The target is a head-tail adaptor from an unclassified Novosphingobium.

Target sequence: MIAGRLTMRAAIERNEATGSDAWNAPAAPVFVSIGEPVACFIWSEKAADLVDGGKNAETETYRALFALAAPIQPRDVITTVKNRAGVEVLPGRIEIMGPIQRKHTHLECNLRRIS

Starting antibody Fv: VH: EVQLVESGGGLVQPKGSLKLSCAASGFTFSNFSMNWVRQAPGKGLEWVARIRSRVLNYATYYADSVKDRFTISRDDSQSMLYLQMNNLKTEDTAMYYCVREPLTSPSYTDEEKTRYWGQGTLVTVSA VL: DIQMTQSTSSLSASLGDRVTISCRASQDIYALLNWYQQKPDGTVKVLIYYANQLASGVPSRFSGSGSGTDYSLTISNLEQEDIATYFCQQTEGDPFTFGGGTKLEIK

Computed backbone of the complex, before any changes:
Amino acid sequence: MIAGRLTMRAAIERNEATGSDAWNAPAAPVFVSIGEPVACFIWSEKAADLVDGGKNAETETYRALFALAAPIQPRDVITTVKNRAGVEVLPGRIEIMGPIQRKHTHLECNLRRIS
Amino acid sequence: EVQLVESGGGLVQPKGSLKLSCAASGFTFSNFSMNWVRQAPGKGLEWVARIRSRVLNYATYYADSVKDRFTISRDDSQSMLYLQMNNLKTEDTAMYYCVREPLTSPSYTDEEKTRYWGQGTLVTVSA
Amino acid sequence: DIQMTQSTSSLSASLGDRVTISCRASQDIYALLNWYQQKPDGTVKVLIYYANQLASGVPSRFSGSGSGTDYSLTISNLEQEDIATYFCQQTEGDPFTFGGGTKLEIK
């Protein structure tokens, strides 16, 4: 059962500065919480492409499972991830990368650390 | 100072209608999801309806007991939350509270991370 | 829906006592649990959020604990102003549901 595997809770923000300002620079982002934490399971995949003599050896990518009903979108930012005991387990800001794949029982996507 | 002030309660007959309002001040209303919660006399608290913030496109949710009879709405330009109640029943008699959901990221202030309640407005449905 | 149960509906205690109010969820709620105080006049304020975080302006004699499905609110050094009904609420899943309440009376 997928619900039993979604053992983490993520606080998520969304950028409200949707883009009509394309002139000199992107409009400054305005991130706003989307509410209560969202059920997820996040893990690190450290399979790096070692094409350039280890240039990618320390590349850390994350993948996540989310509940099918999770209101996530690409470019949303995860600001806090807590485990079952309420302890923070992934520091920093982490971006949800598109595309978000809809599977039979869950959503699945890549994540990227941005700070 | 966060303030939530409900109004529009009163005495109404069964099958009647009533519209509740909640005037919000002291915070950026559009950033917050909002709820109506009720308490029948001598009973516990019951969630009634939820309307999400602007970033979640104002999605609405209802308790089964009020679905298709009640409509939650908001006017962000006036910082107002509403509950349109139709086809009222005696079991809808309750104190109705306006409740602000918190924001959850670490960068928000303690005030923004606090769930606030209004004082309530009483609705009595009796023949 | 997630059911929240407060098995004790009413509780009597003496001033200065330590009381504990219990709340059980029908499934894991991941510490997404609030405690509320409702005074006799009907006003409601939050005491605890995230199961154990004291809300701003709340006296330190209030504390929360628990994880998984079992949570509790503890009031130490009970005072006259603590006469109220105490509700838990889960915010893990829609709809956000409440416990039935525990009315606290002073002997």

All structures here are computed rather than measured, and every binding outcome is a prediction drawn from the modeled interface.

## Mutant 1: H:L56V and L:Y30F

Combining H:L56V in CDR-H2 with L:Y30F in CDR-L1 leaves predicted binding about the same, so the starting design remains the baseline. (H: and L: mark the sequentially numbered heavy and light chains; target residues have no prefix.) H:Leu56 lies against Ile34 and Pro71, while the shorter valine reaches only Ile34. L:Phe30 keeps the tyrosine's contacts with Thr7, Arg9 and Arg84, suggesting that the hydroxyl is dispensable. Elsewhere, L:Thr91 loses its packing against Glu36.

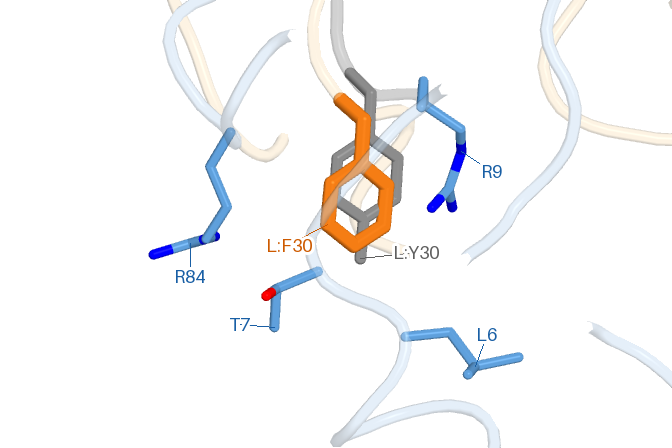
L:Y30F beside Thr7, Arg9 and Arg84, with the old side chain gray, the new one orange and target residues blue. Each close-up shows one of several predicted models, with close polar atoms joined by dashes; the text follows the consensus of the predictions, so the two can differ.

## Mutant 2: H:Y108F

H:Y108F in CDR-H3 underperforms badly in silico. The tyrosine rests on Ser33 and hydrogen-bonds to its backbone. Phenylalanine lacks the hydroxyl for that bond, a plausible cause, although the mutant yields no reliable pose to inspect.

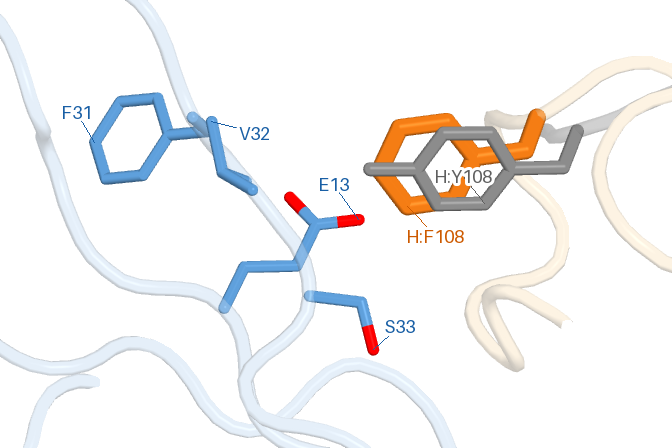
H:Y108F with target residues Glu13, Phe31, Val32 and Ser33.

## Mutant 3: H:P102Q

With H:P102Q in CDR-H3, computed binding goes down. The proline only grazes Glu36, and the mutant's placement is uncertain, so contacts explain little. Proline's rigid backbone may help shape the loop.

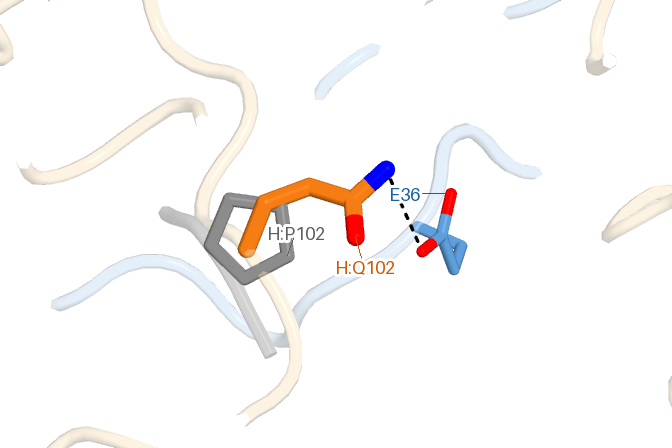
H:P102Q with target residue Glu36.

## Mutant 4: H:R54P

The calculation strongly disfavors H:R54P in CDR-H2. The arginine lies against Glu16 and forms a salt bridge with it. Proline removes the charge and may also distort the loop, but without a dependable model of the complex these effects cannot be separated.

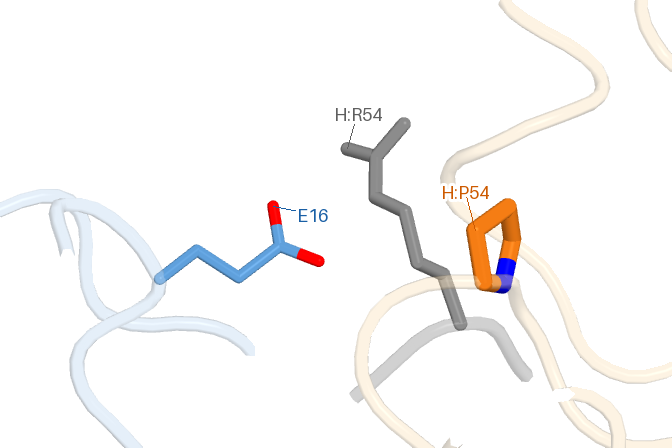
H:R54P with target residue Glu16.

## Mutant 5: H:L56V

The mutant carrying H:L56V alone is predicted to bind more weakly. Its pose is unresolved, but valine fails to reach Pro71 in mutant 1, so lost hydrophobic contact is a reasonable guess. L:Y30F may offset the cost in that pair, though the contacts do not show how.

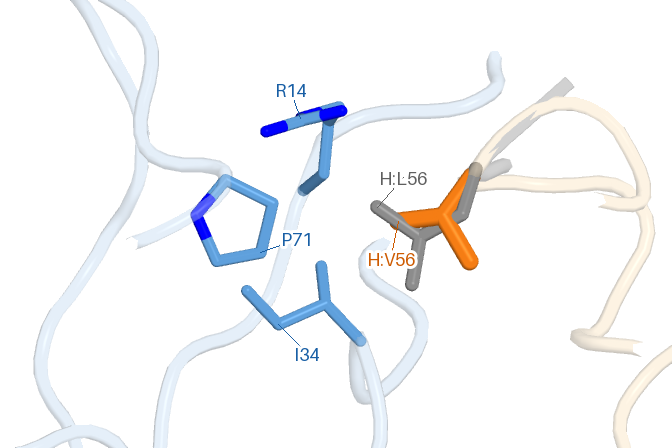
H:L56V with target residues Arg14, Ile34 and Pro71.

## Mutant 6: H:N31R

H:N31R in CDR-H1 improves predicted binding and enters the baseline. Asparagine only touches Val32. Arginine keeps that contact and adds a salt bridge to Glu16, probably gaining because its long, positive side chain can reach the carboxylate. Nearby, H:Val55 trades packing against Ile34 for Val32.

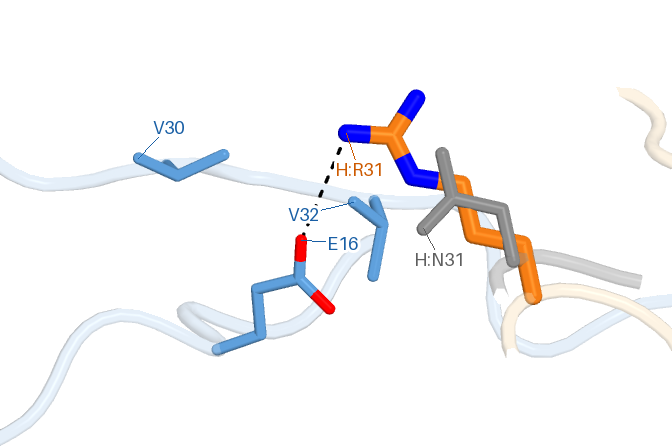
H:N31R with target residues Glu16, Val30 and Val32.

## Mutant 7: H:L56M

H:L56M outperforms the baseline in silico and is carried forward alongside H:N31R. In the previous baseline, H:Leu56 contacts only Ile34, whereas methionine spans Ile34 and Pro71. Its longer, flexible side chain seems to suit this hydrophobic patch. H:Val55 also regains Ile34, and H:Pro106 settles against Thr80.

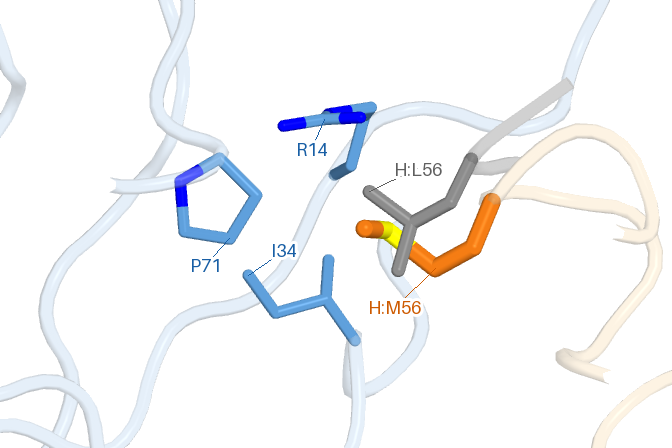
H:L56M with target residues Arg14, Ile34 and Pro71.

## Mutant 8: L:Y30D and L:T91K

Pairing L:Y30D with L:T91K in CDR-L3 reduces predicted binding. The aspartate forms salt bridges with Arg9 and Arg84, plus a backbone hydrogen bond to Arg9. The lysine pairs with Glu36, which threonine now only brushes. However, the aromatic packing against Thr7, Arg9 and Arg84 is gone. That loss, or the cost of stripping water from the new charges, may outweigh the added bridges.

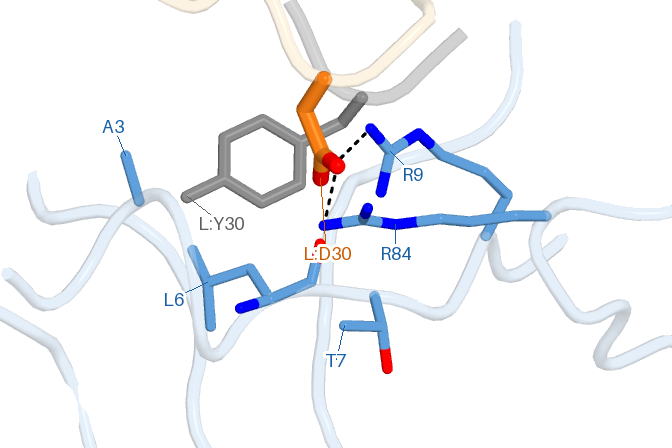
L:Y30D with target residues Thr7, Arg9 and Arg84.

## Mutant 9: H:P102N and L:L32M

With H:P102N and the CDR-L1 replacement L:L32M, computed binding falls sharply. Local contacts change little: methionine meets Arg9 and Pro37 as leucine does, and asparagine, like proline, hardly reaches the target. Further along CDR-H3, H:Thr104 loses its backbone hydrogen bond to Ser33, H:Ser105 its packing against Glu13, and H:Pro106 its contact with Thr80. L:Thr91 gains a hydrogen bond and packing with Glu36. The pattern fits a structural role for H:Pro102, although neither replacement is isolated.

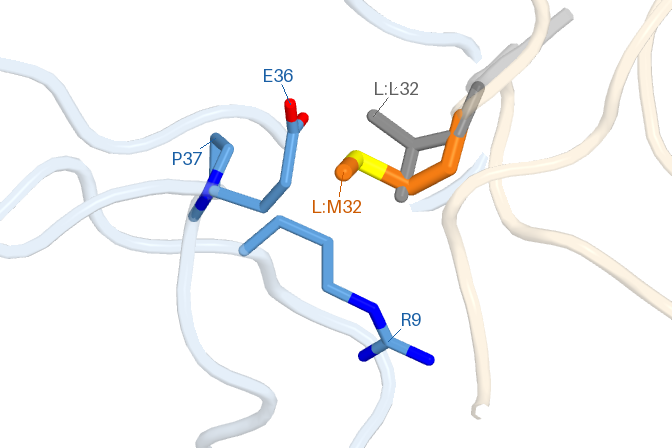
L:L32M with target residues Arg9, Glu36 and Pro37.

## Mutant 10: H:V55Q

H:V55Q in CDR-H2 greatly reduces predicted binding. Valine nestles among Arg14, Glu16, Val32 and Ile34. A longer, polar glutamine probably fits that space poorly, though the mutant cannot be placed with confidence.

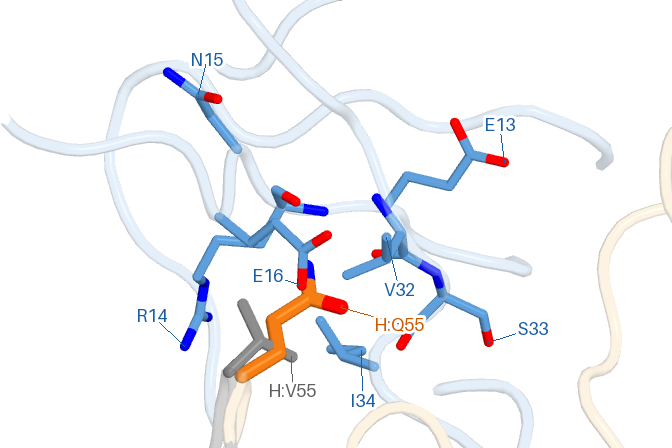
H:V55Q with target residues Arg14, Glu16, Val32 and Ile34.

## Mutant 11: L:Y30E and L:F96N

L:Y30E together with L:F96N in CDR-L3 is disfavored by the calculation. Glutamate exchanges the tyrosine's broad packing for a salt bridge with Arg84. L:Phe96 has only marginal contact with Glu36, and asparagine makes no lasting contact. As in mutant 8, charge seems a poor substitute for the ring at L:30, but the second replacement may contribute.

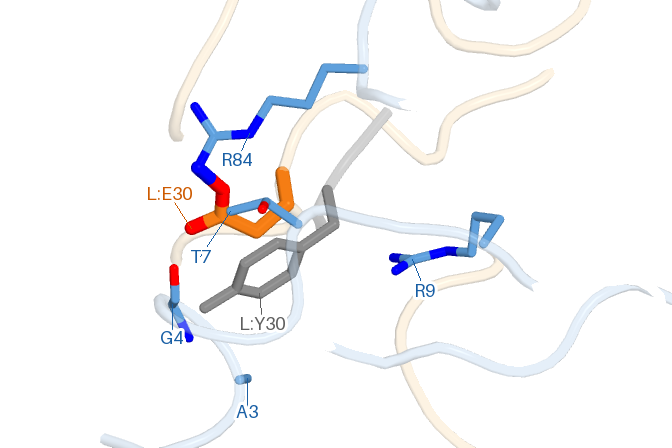
L:Y30E with target residues Thr7, Arg9 and Arg84.

## Mutant 12: L:Y30F and L:F96Y

For L:Y30F with L:F96Y, predicted binding is essentially unchanged, and the baseline stays. L:Phe30 retains Thr7 and Arg9 but not Arg84, while L:Tyr96 finds no stable partner on the target. L:Thr91 gains packing against Glu36 and H:Val55 loses Ile34, small shifts that may cancel.

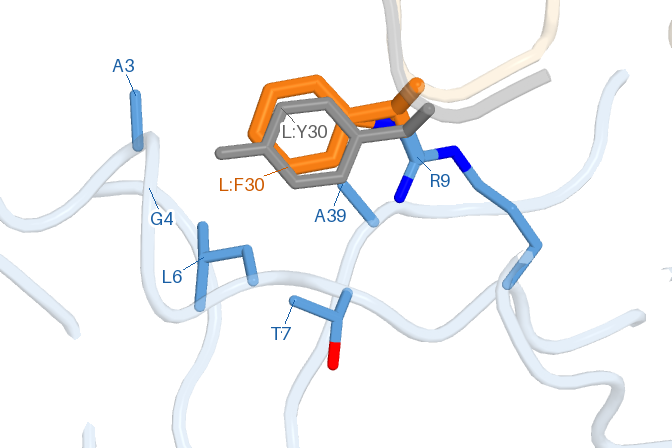
L:Y30F with target residues Leu6, Thr7 and Arg9.

## Mutant 13: H:T104W and H:S105R

The CDR-H3 pair H:T104W and H:S105R underperforms in silico. Tryptophan keeps the backbone hydrogen bond to Ser33 and the packing against Glu36 and Pro37, but swaps threonine's side-chain bonds to Ser33 and the Gly35 backbone for one to Glu36. Arginine gives up serine's hydrogen bonds to Glu13 and Thr79 and merely skims Glu13 and Phe31. H:Pro106 leaves Thr80, while L:Tyr30 gains a bond to the Ala3 backbone. Small hydroxyl side chains appear to fit this surface better than bulky ones.

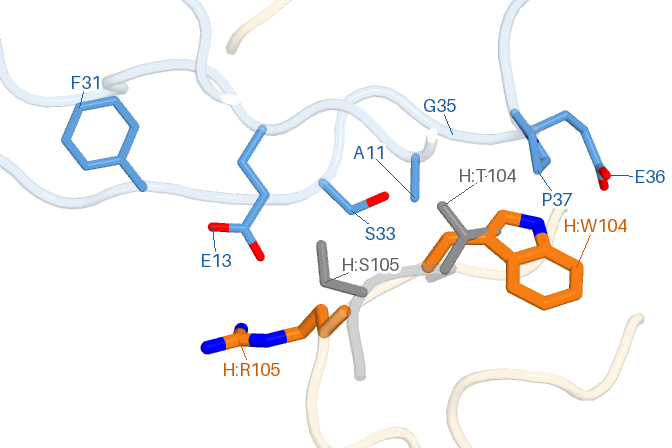
H:T104W and H:S105R with target residues Glu13, Ser33, Gly35, Glu36 and Pro37.

## Mutant 14: H:R31L and L:Y30W

When H:R31L accompanies L:Y30W, computed binding goes down. Leucine preserves the Val32 contact but cannot form the salt bridge to Glu16. Tryptophan sits against Ala3 instead of Thr7, Arg9 and Arg84, perhaps being too large for the tyrosine's site. Either loss could be responsible, despite a new backbone hydrogen bond from H:Val55 to Glu16.

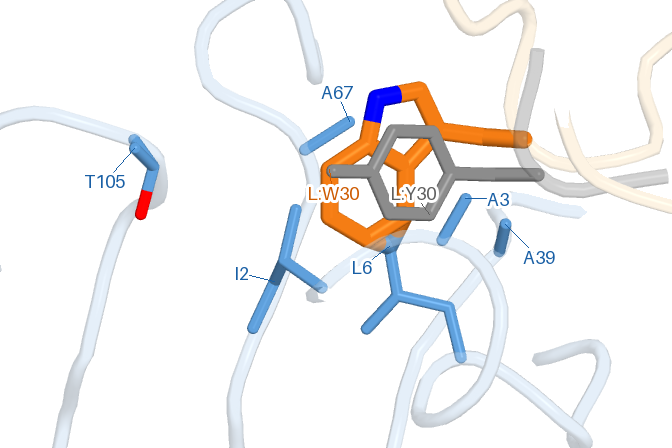
L:Y30W with target residues Ile2, Ala3 and Leu6.

## Mutant 15: H:R115Y and L:Y30F

The mutant combining H:R115Y in CDR-H3 with L:Y30F is predicted to bind more tightly and becomes the baseline. The salt bridge from H:Arg115 to Glu36 disappears, and the new tyrosine has no persistent target contact. Instead, H:Arg50 and H:Arg52 in CDR-H2 both pair with Glu36. L:Phe30 keeps Thr7, Arg9 and Arg84. The reorganized charges around Glu36 may explain the gain, but neither replacement is tested alone.

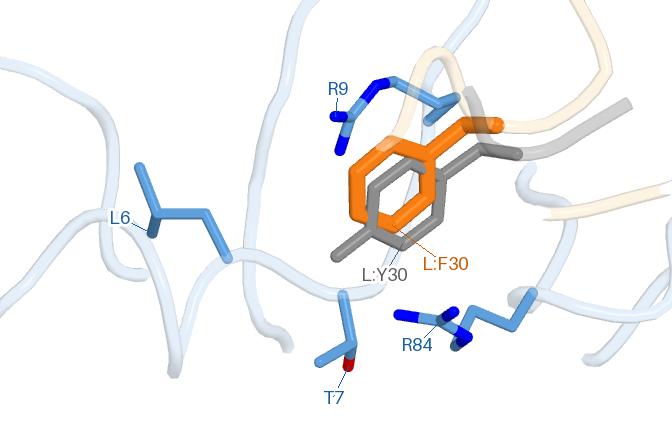
L:Y30F with target residues Leu6, Thr7, Arg9 and Arg84.

## Mutant 16: H:Y108F

On the updated baseline, H:Y108F is again heavily disfavored by the calculation. The ring loses its packing against Ser33 and the hydrogen bond to that residue's backbone, and lies against Val32 instead. H:Ser105 also loses its bond to Thr79. Together with mutant 2, this suggests that the hydroxyl anchors CDR-H3.

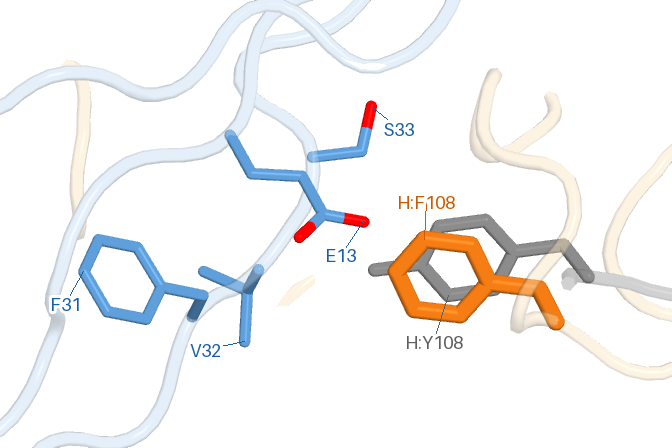
H:Y108F with target residues Glu13, Phe31, Val32 and Ser33.

## Final design and lessons

The best design is mutant 15, which carries H:N31R, H:L56M, H:R115Y and L:Y30F and is predicted to bind far more tightly than the start.

Final sequence: VH: EVQLVESGGGLVQPKGSLKLSCAASGFTFSRFSMNWVRQAPGKGLEWVARIRSRVMNYATYYADSVKDRFTISRDDSQSMLYLQMNNLKTEDTAMYYCVREPLTSPSYTDEEKTYYWGQGTLVTVSA VL: DIQMTQSTSSLSASLGDRVTISCRASQDIFALLNWYQQKPDGTVKVLIYYANQLASGVPSRFSGSGSGTDYSLTISNLEQEDIATYFCQQTEGDPFTFGGGTKLEIK

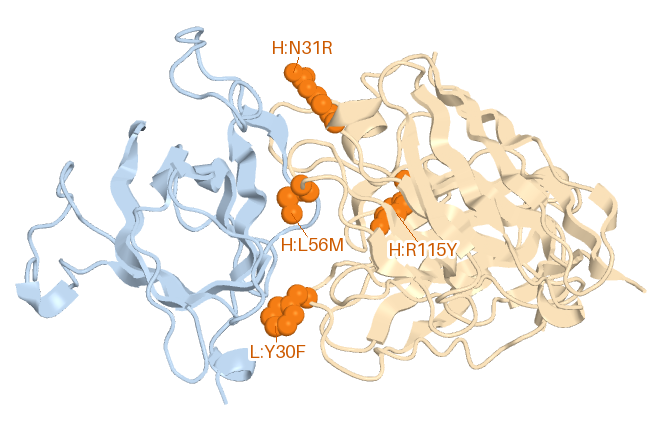
The whole final complex, with the target pale blue, the binder pale orange and side chains that differ from the start as orange spheres.

The predictions favor a binder that grips the target from Val32 to Pro37 and meets its acidic residues with arginines: H:Arg31 and H:Arg54 at Glu16, and H:Arg50 and H:Arg52 at Glu36. Around Ile34 they favor a compact hydrophobic residue at H:55 and one long enough to reach Pro71 at H:56. In CDR-H3 they favor proline at H:102, the hydroxyl of H:Tyr108 and, judging from a paired replacement, small hydrogen-bonding residues at H:104 and H:105.

On the light chain, phenylalanine or tyrosine at L:30 covers Thr7, Arg9 and Arg84, while the untested L:Asp28 and L:Glu92 supply salt bridges to Arg84 and Arg9, respectively. Mutants with an acid or tryptophan at L:30 are disfavored, though each carries a second replacement. The calculations also argue against proline at H:54, glutamine at H:55, a shorter side chain at H:56, and giving up established packing or hydrogen bonds merely to add charge or bulk.